How does a nanobody grip a site where a helix offers mostly nonpolar surface, bordered by charges and exposed backbone? It must cover the greasy parts while finding partners for any polar groups it buries. The target here is a PemK-like, MazF-like toxin of a type II toxin-antitoxin system from Sinimarinibacterium. Every structure and binding effect below is computed, not measured.

Target sequence: MSAAPAPFPKPAAADVVLCRFPTDLVRPAPGIKDRPAIILKVLDPAPGDASQAFRVVVCYGTSNRARLYPHEFEITRHDHPDEYARAGLSSDTKFSLRQLVTLPYTDEWFALPRHPLFGQTPKLGELHPQSMPRLTTAYRHSGR

Starting nanobody: EVQLVESGGGLVQAGGSLRLSCVASGIDIANSRMAWYRQPPGNERDWVATIKDGKIEYADSVKGRFTVSRDNAKNTLYLQMNSLEPEDTATYYCWDLRDIIWGQGTLVTVSS

Modelled complex:
Amino acid sequence: MSAAPAPFPKPAAADVVLCRFPTDLVRPAPGIKDRPAIILKVLDPAPGDASQAFRVVVCYGTSNRARLYPHEFEITRHDHPDEYARAGLSSDTKFSLRQLVTLPYTDEWFALPRHPLFGQTPKLGELHPQSMPRLTTAYRHSGR
Amino acid sequence: EVQLVESGGGLVQAGGSLRLSCVASGIDIANSRMAWYRQPPGNERDWVATIKDGKIEYADSVKGRFTVSRDNAKNTLYLQMNSLEPEDTATYYCWDLRDIIWGQGTLVTVSS
């Protein structure tokens, strides 16, 4: 008896969520590490999808900040304290606007935060409006 | 396709008032997360205010002087700017988070 992946309630653009971001975007499978990710766009469920899950276009975050490329932007505790707190980050993070993926918003692809203070969805927080200019600049450099 | 057109900018003396408009098409402004930003000359864009789910949040620098409102029948978002100061000089932008593309903006110049 196998159940379809369980969908989460509809999220919003600019939500910061905990994602099993795939390492191979050609044949994607849920990633080994949970990463913060930004929802850029919310799409209606695919026709015929038994889970009826919304789909989300996401970009991933990483704490590996050895270099910052033009298609990337950072949120750090020291330089962006209000942005960091509102996003629910636990470490200084950069986000890439070049590696975008569309994923079903289900428990297969998204994880619950470990502390119960985050609730029962993958949501860590949301982008502060002050993060948006840097995000859009990074997006313009992403090859779009 | 979503379009946001800002208007109402111009030259105003310090202490004056100005009302900016953002006319939306392709979305229902009543059910959208909307925001105002501004870009002072030679500087990066700064957040001004957001309206989401009937709640309005302001940046500290404009709180008490600027007011966001909307007219759902005209699908229009407003920014009422009072007690204007030269530091408010900027190009003002309206934004819908559903689409990550900026519009043209409307220039506000505050002279002393």
């Amino acid at each position: 008896m196998s159940a379809a992946p369980a969908p989460f309630p509809k999220p919003a653009a600019a939500d910061v969520v905990l994602c099993r971001f795939p390492t191979d975007l050609v044949r994607p499978a849920p990633g080994i590490k949970d990463r913060p990710a930004i929802i850029l766009k919310v799409l209606d469920p695919a026709p015929g999808d038994a889970s009826q899950a919304f789909r989300v276009v996401v970009c991933y975050g990483t704490s590996n900040r050895a270099r910052l490329y033009p298609h990337e932007f950072e949120i750090t505790r020291h330089d962006h304290p209000d942005e960091y707190a509102r996003a629910g980050l636990s470490s200084d993070t950069k986000f890439s606007l070049r590696q975008l993926v569309t994923l079903p918003y289900t428990d297969e692809w998204f994880a619950l935060p470990r502390h119960p203070l985050f609730g029962q969805t993958p949501k860590l927080g949301e982008l502060h409006p002050q993060s948006m200019p840097r995000l859009t600049t990074a997006y313009r450099h992403s090859g779009r | 396709e979503v379009q946001l057109v800002e208007s109402g900018g111009g030259l105003v003396q310090a202490g004056g008032s100005l009302r900016l408009s953002c006319v939306a098409s392709g979305i229902d402004i009543a059910n959208s997360r909307m925001a105002w930003y501004r870009q002072p000359p030679g500087n990066e864009r700064d957040w001004v205010a957001t309206i989401k789910d009937g709640k309005i949040e302001y940046a500290d620098s404009v709180k008490g002087r600027f007011t966001v409102s909307r007219d759902n029948a005209k699908n229009t978002l407003y920014l009422q700017m009072n007690s204007l100061e030269p530091e408010d000089t900027a190009t003002y932008y309206c934004w819908d988070l559903r689409d990550i593309i900026w519009g043209q903006g409307t220039l506000v110049t505050v002279s002393s």

Numbering runs sequentially along each chain, without an antibody scheme. Every swap is in the binder and is judged against the running best, initially the starting nanobody.

Problem: R33 in CDR1 forms a salt bridge with target E126, and T50 in CDR2 grazes target P129. Do R33N and T50K together impair binding?

Solution: Yes, predicted binding is severely impaired. No reliable pose emerges. Losing the bridge or crowding P129 could be responsible, but the swaps cannot be separated.

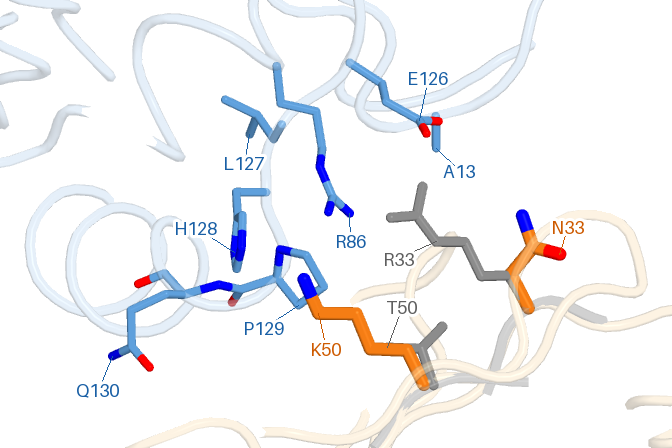
R33N and T50K laid onto the earlier pose near target E126 and P129, with old side chains gray, new ones orange and target residues blue. Each close-up shows one of several predicted models, with close polar atoms joined by dashes; the discussion ignores those that don't recur across predictions.

Problem: E57 in CDR2 pairs with target R86. Before ordering E57D, does it hurt binding?

Solution: Yes, predicted binding suffers badly. The complex becomes uncertain. Aspartate keeps the charge but is one carbon shorter, so reach probably matters.

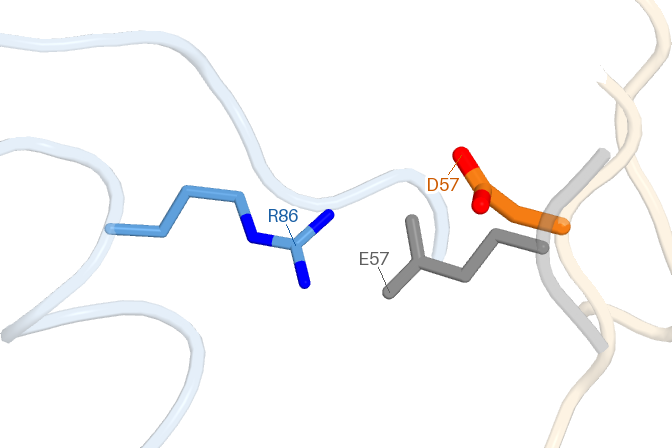
E57D beside target R86.

Problem: D53 in CDR2 has no steady contact with the target. Does the D53N variant lose affinity?

Solution: No, predicted affinity is about the same. Asparagine also stays clear, so this charge seems dispensable. The running best stands.

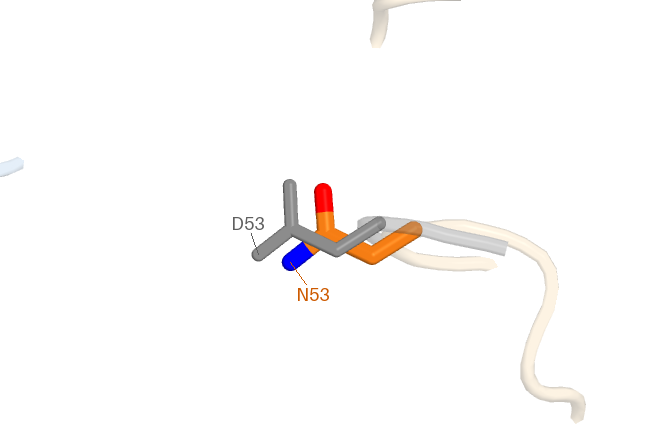
D53N, with no target residue close enough to draw.

Problem: K52 in CDR2 forms a salt bridge with target E126. Is K52L a good or bad idea?

Solution: Bad idea; predicted binding drops. Leucine makes no lasting contact, and probably misses lysine's attraction to the acid.

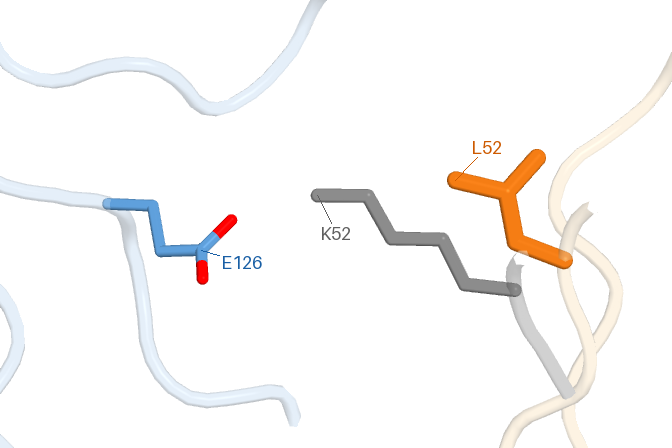
K52L near target E126.

Problem: R33 bridges to target E126, while L97 in CDR3 brushes target M132. How do R33M and L97V affect the bound state?

Solution: The modelled bound state is destabilised. Its pose is unreliable. Methionine removes a charge and valine shortens a nonpolar side chain, and either could contribute.

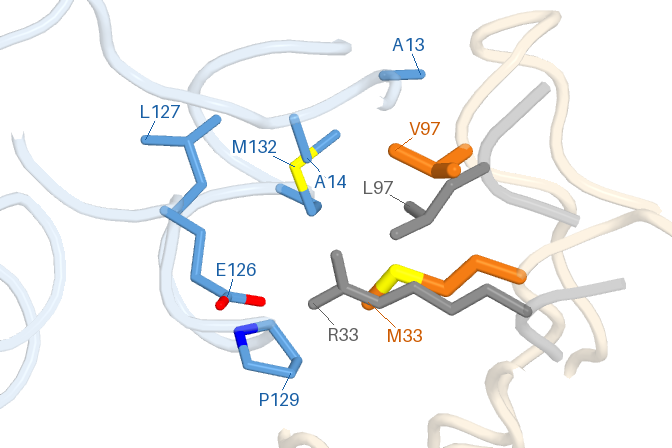
R33M and L97V near target A13, E126 and M132.

Problem: In CDR3, W95 rests on target M132 and T136, and I100 on T136 and Y139. Identify the impact of W95S with I100N.

Solution: Predicted binding strength falls sharply. No dependable pose remains. Together, these smaller polar residues probably strip nonpolar cover from the helix.

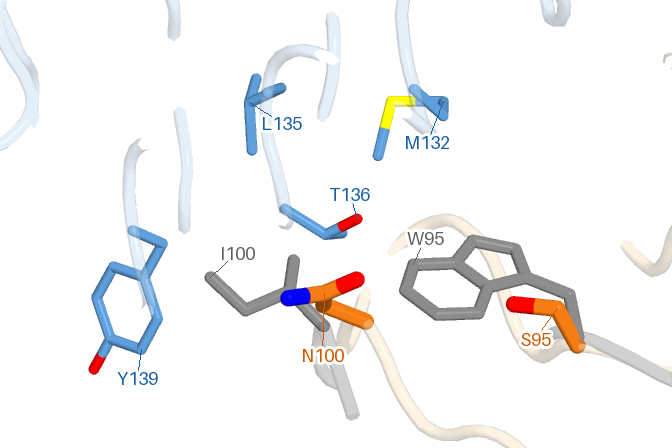
W95S and I100N laid onto the earlier pose by target M132, T136 and Y139.

Problem: I100 lies against target T136 and Y139. Does I100W impair binding?

Solution: No, it greatly improves predicted binding and becomes the running best. Tryptophan contacts target L40, M132 and L135 and hydrogen-bonds to the L40 backbone, while binder Y37 gains contact with M132. The indole seems to suit this patch by combining a broad nonpolar face with a hydrogen-bond donor.

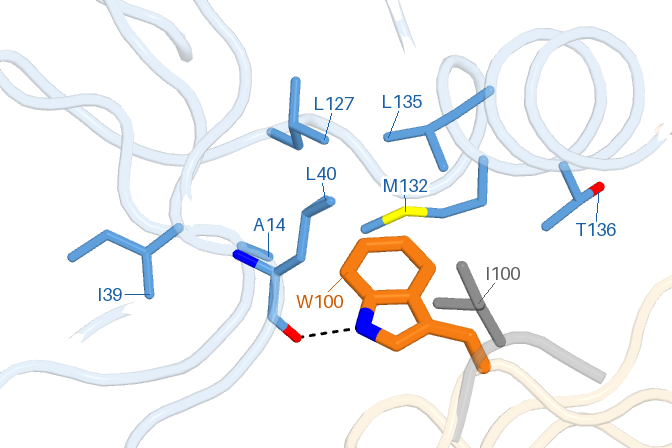
I100W among target L40, M132 and L135.

Problem: In the running best, R33 hydrogen-bonds to the backbone of target A13. Would R33F hurt binding?

Solution: Yes, predicted binding suffers. Phenylalanine leans on target M132, and binder W95 and L97 gain contacts, but W100 loses its bond to target L40. The added contacts apparently cannot repay the lost backbone bonds.

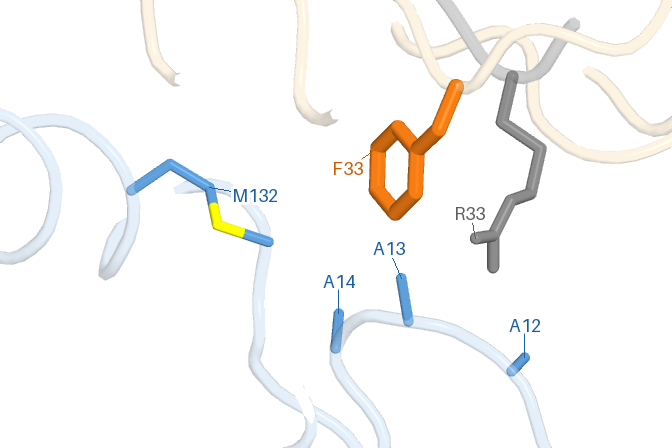
R33F near target A13 and M132.

Problem: L97 rests against target M132. Does the L97S variant lose affinity?

Solution: Yes, predicted affinity falls. Serine keeps no steady contact, and is probably too small and polar to cover the methionine.

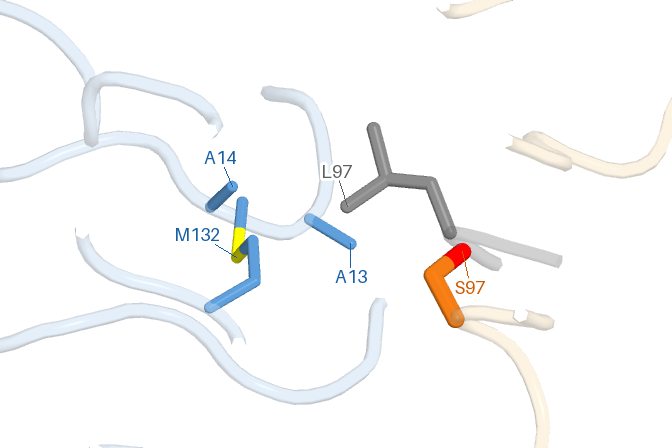
L97S near target A13, A14 and M132.

Problem: R33 donates a hydrogen bond to the backbone of target A13. Is R33E a good or bad idea?

Solution: Bad idea; binding is predicted to drop. Glutamate finds no stable partner, plausibly because it cannot donate to a backbone carbonyl.

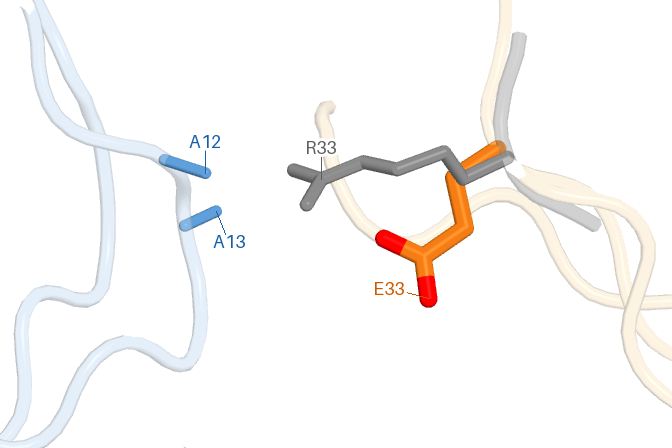
R33E beside target A12 and A13.

Problem: E57 pairs with target R86, and W100 bonds to target L40 while touching M132 and L135. How do E57Y and W100Y affect the bound state?

Solution: The modelled bound state is strongly destabilised. No pose can be trusted. Given E57D, losing the salt bridge is a reasonable suspect, but W100Y may share the blame.

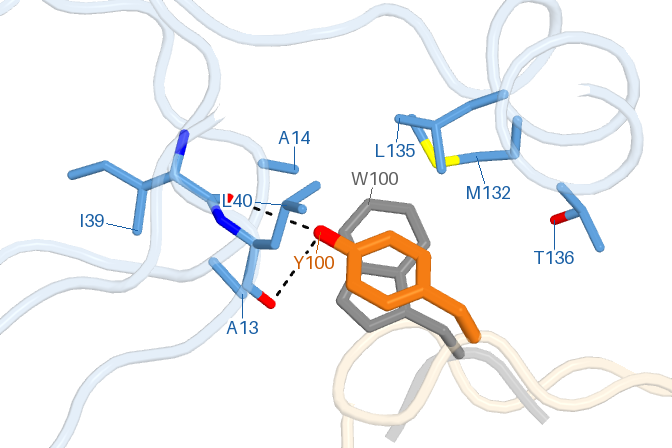
W100Y near target L40, M132 and L135.

Problem: R98 in CDR3 only skims target L40. Identify the impact of R98E.

Solution: Predicted binding strength increases, making this the running best. Glutamate merely grazes target A13, and binder W95 gains packing against target T136. These contacts explain little, though an acid may suit a site that includes K41 and R140.

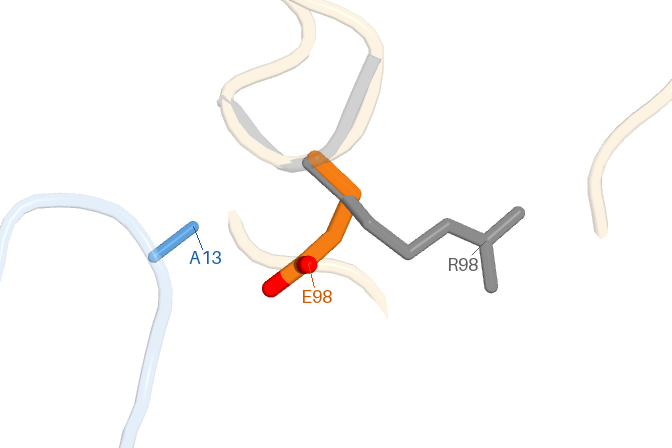
R98E beside target A13.

Problem: R33 holds the backbone of target A13. Does R33W impair binding?

Solution: Yes, predicted binding is heavily impaired. Tryptophan settles on target A14 and M132, while binder W95 loses its packing on target T136 and framework W102 its hydrogen bond there. The ring probably sacrifices arginine's bond and disturbs the neighbouring fit.

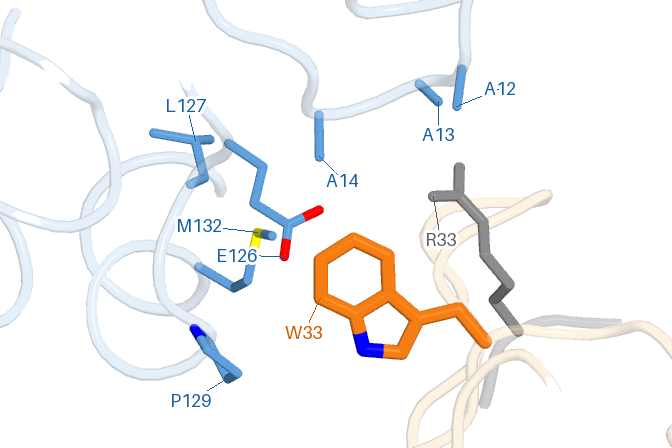
R33W near target A13, A14 and M132.

Problem: L97 now touches target A14 and M132. Before ordering L97F, does it hurt binding?

Solution: Yes, binding is expected to suffer. Phenylalanine keeps M132 but trades A14 for P129, suggesting that a rigid ring fits less well than an aliphatic chain.

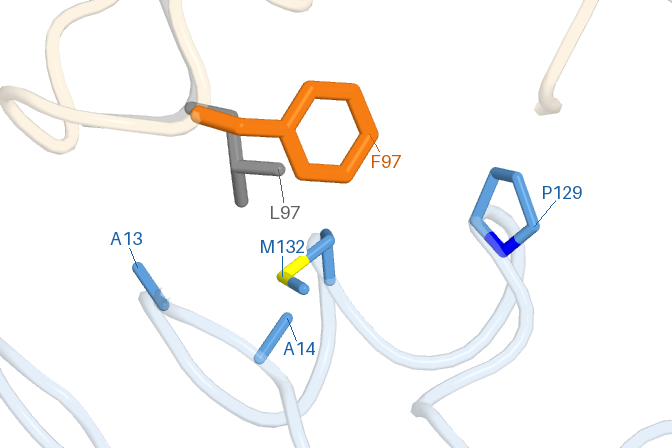
L97F among target A14, P129 and M132.

Problem: G54 in CDR2 makes no lasting target contact. Does the G54E variant lose affinity?

Solution: No, predicted affinity is essentially preserved, and the running best stays. Glutamate remains unengaged. Binder K52 loses its bridge to target E126, so that pairing may not be essential here.

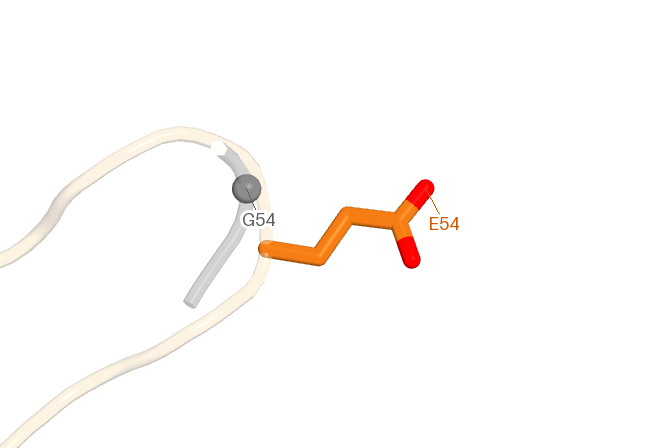
G54E, with no target residue within drawing range.

Problem: K55 in CDR2 has no steady target partner, and L97 touches target A14 and M132. Is K55R with L97M a good or bad idea?

Solution: Bad idea; predicted binding drops. Arginine finds no partner either, and methionine only brushes target A13, A14 and M132. The looser packing may matter, but neither swap is isolated.

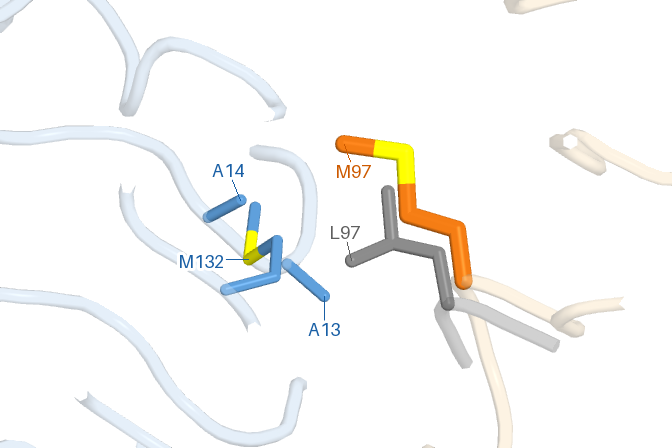
L97M near target A13, A14 and M132.

Problem: L97 touches target A14 and M132, while W100 contacts target A14, L40, M132 and L135 and bonds to the L40 backbone. How do L97M and W100I affect the bound state?

Solution: The modelled bound state is stabilised, and this becomes the running best. Methionine now sits firmly on target A13, A14 and M132. The restored isoleucine covers target L135, T136 and Y139, and its backbone hydrogen-bonds to R140. At target T136, binder W95 trades packing for a hydrogen bond and W102 does the reverse. Perhaps the smaller residue at 100 lets methionine settle, though credit belongs to the pair.

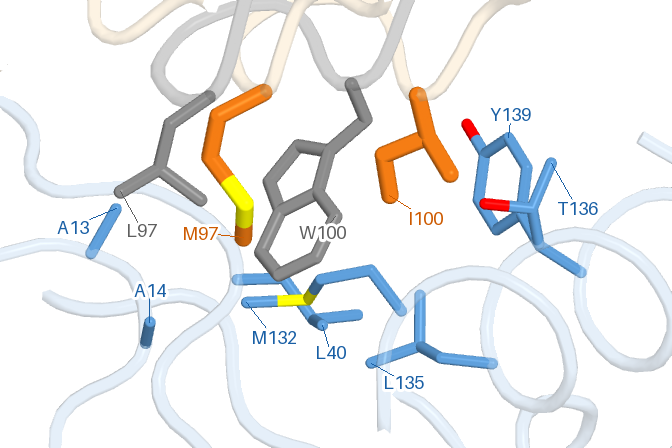
L97M and W100I near target A14, M132, L135 and Y139.

Problem: I101 in CDR3 lightly touches target R140. Identify the impact of I101H.

Solution: Predicted binding strength decreases greatly. Histidine has no steady contact. Binder W102 regains its bond to target T136, but W95 loses its own, Y37 leaves target M132 and M97 leaves target A13. Isoleucine may support the loop's shape.

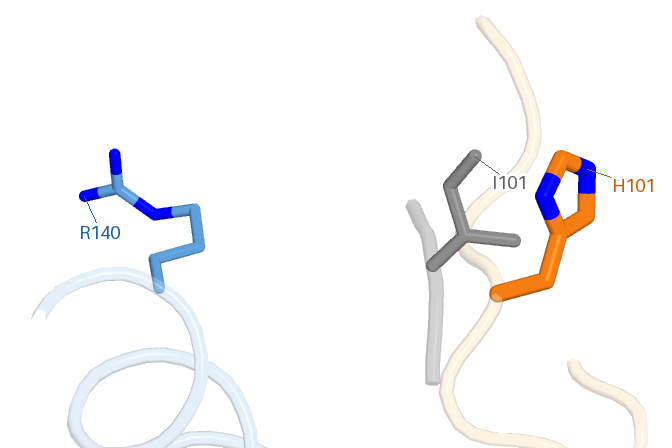
I101H beside target R140.

The best design overall carries L97M and R98E, with position 100 back at isoleucine. It is predicted to bind far better than the start, with a confidently modelled interface.

Final nanobody: EVQLVESGGGLVQAGGSLRLSCVASGIDIANSRMAWYRQPPGNERDWVATIKDGKIEYADSVKGRFTVSRDNAKNTLYLQMNSLEPEDTATYYCWDMEDIIWGQGTLVTVSS

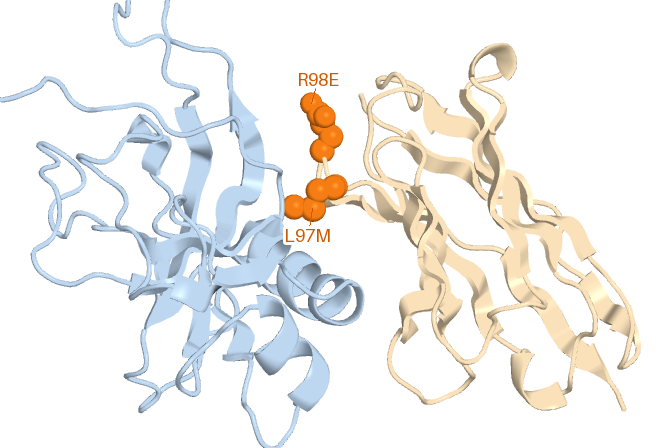
The whole final complex, with the target pale blue, the binder pale orange and side chains that differ from the start as orange spheres.

So what does this target want? The predictions favor aromatic and nonpolar cover along its helix from P129 to Y139. Binder framework residues Y37, R45, W47 and W102 supply much of this, with hydrogen bonds to target P129 and Q130, although none was varied. In CDR3, W95 covers target M132 and bonds to T136.

Positions 97 and 100 are best chosen together: leucine with tryptophan does well, and methionine with isoleucine better still in the E98 background. At the edges, the predictions favor R33 for the target's A13 backbone, full-length E57 for target R86, and glutamate over arginine at 98. They also favor keeping I101, and lysine over leucine at 52, though the final design lacks that salt bridge. Positions 53 and 54 tolerate the swaps tried.

The predictions argue against rings or an acid at 33, a shorter acid at 57, serine or phenylalanine at 97, histidine at 101, and small polar residues at 95 and 100 together.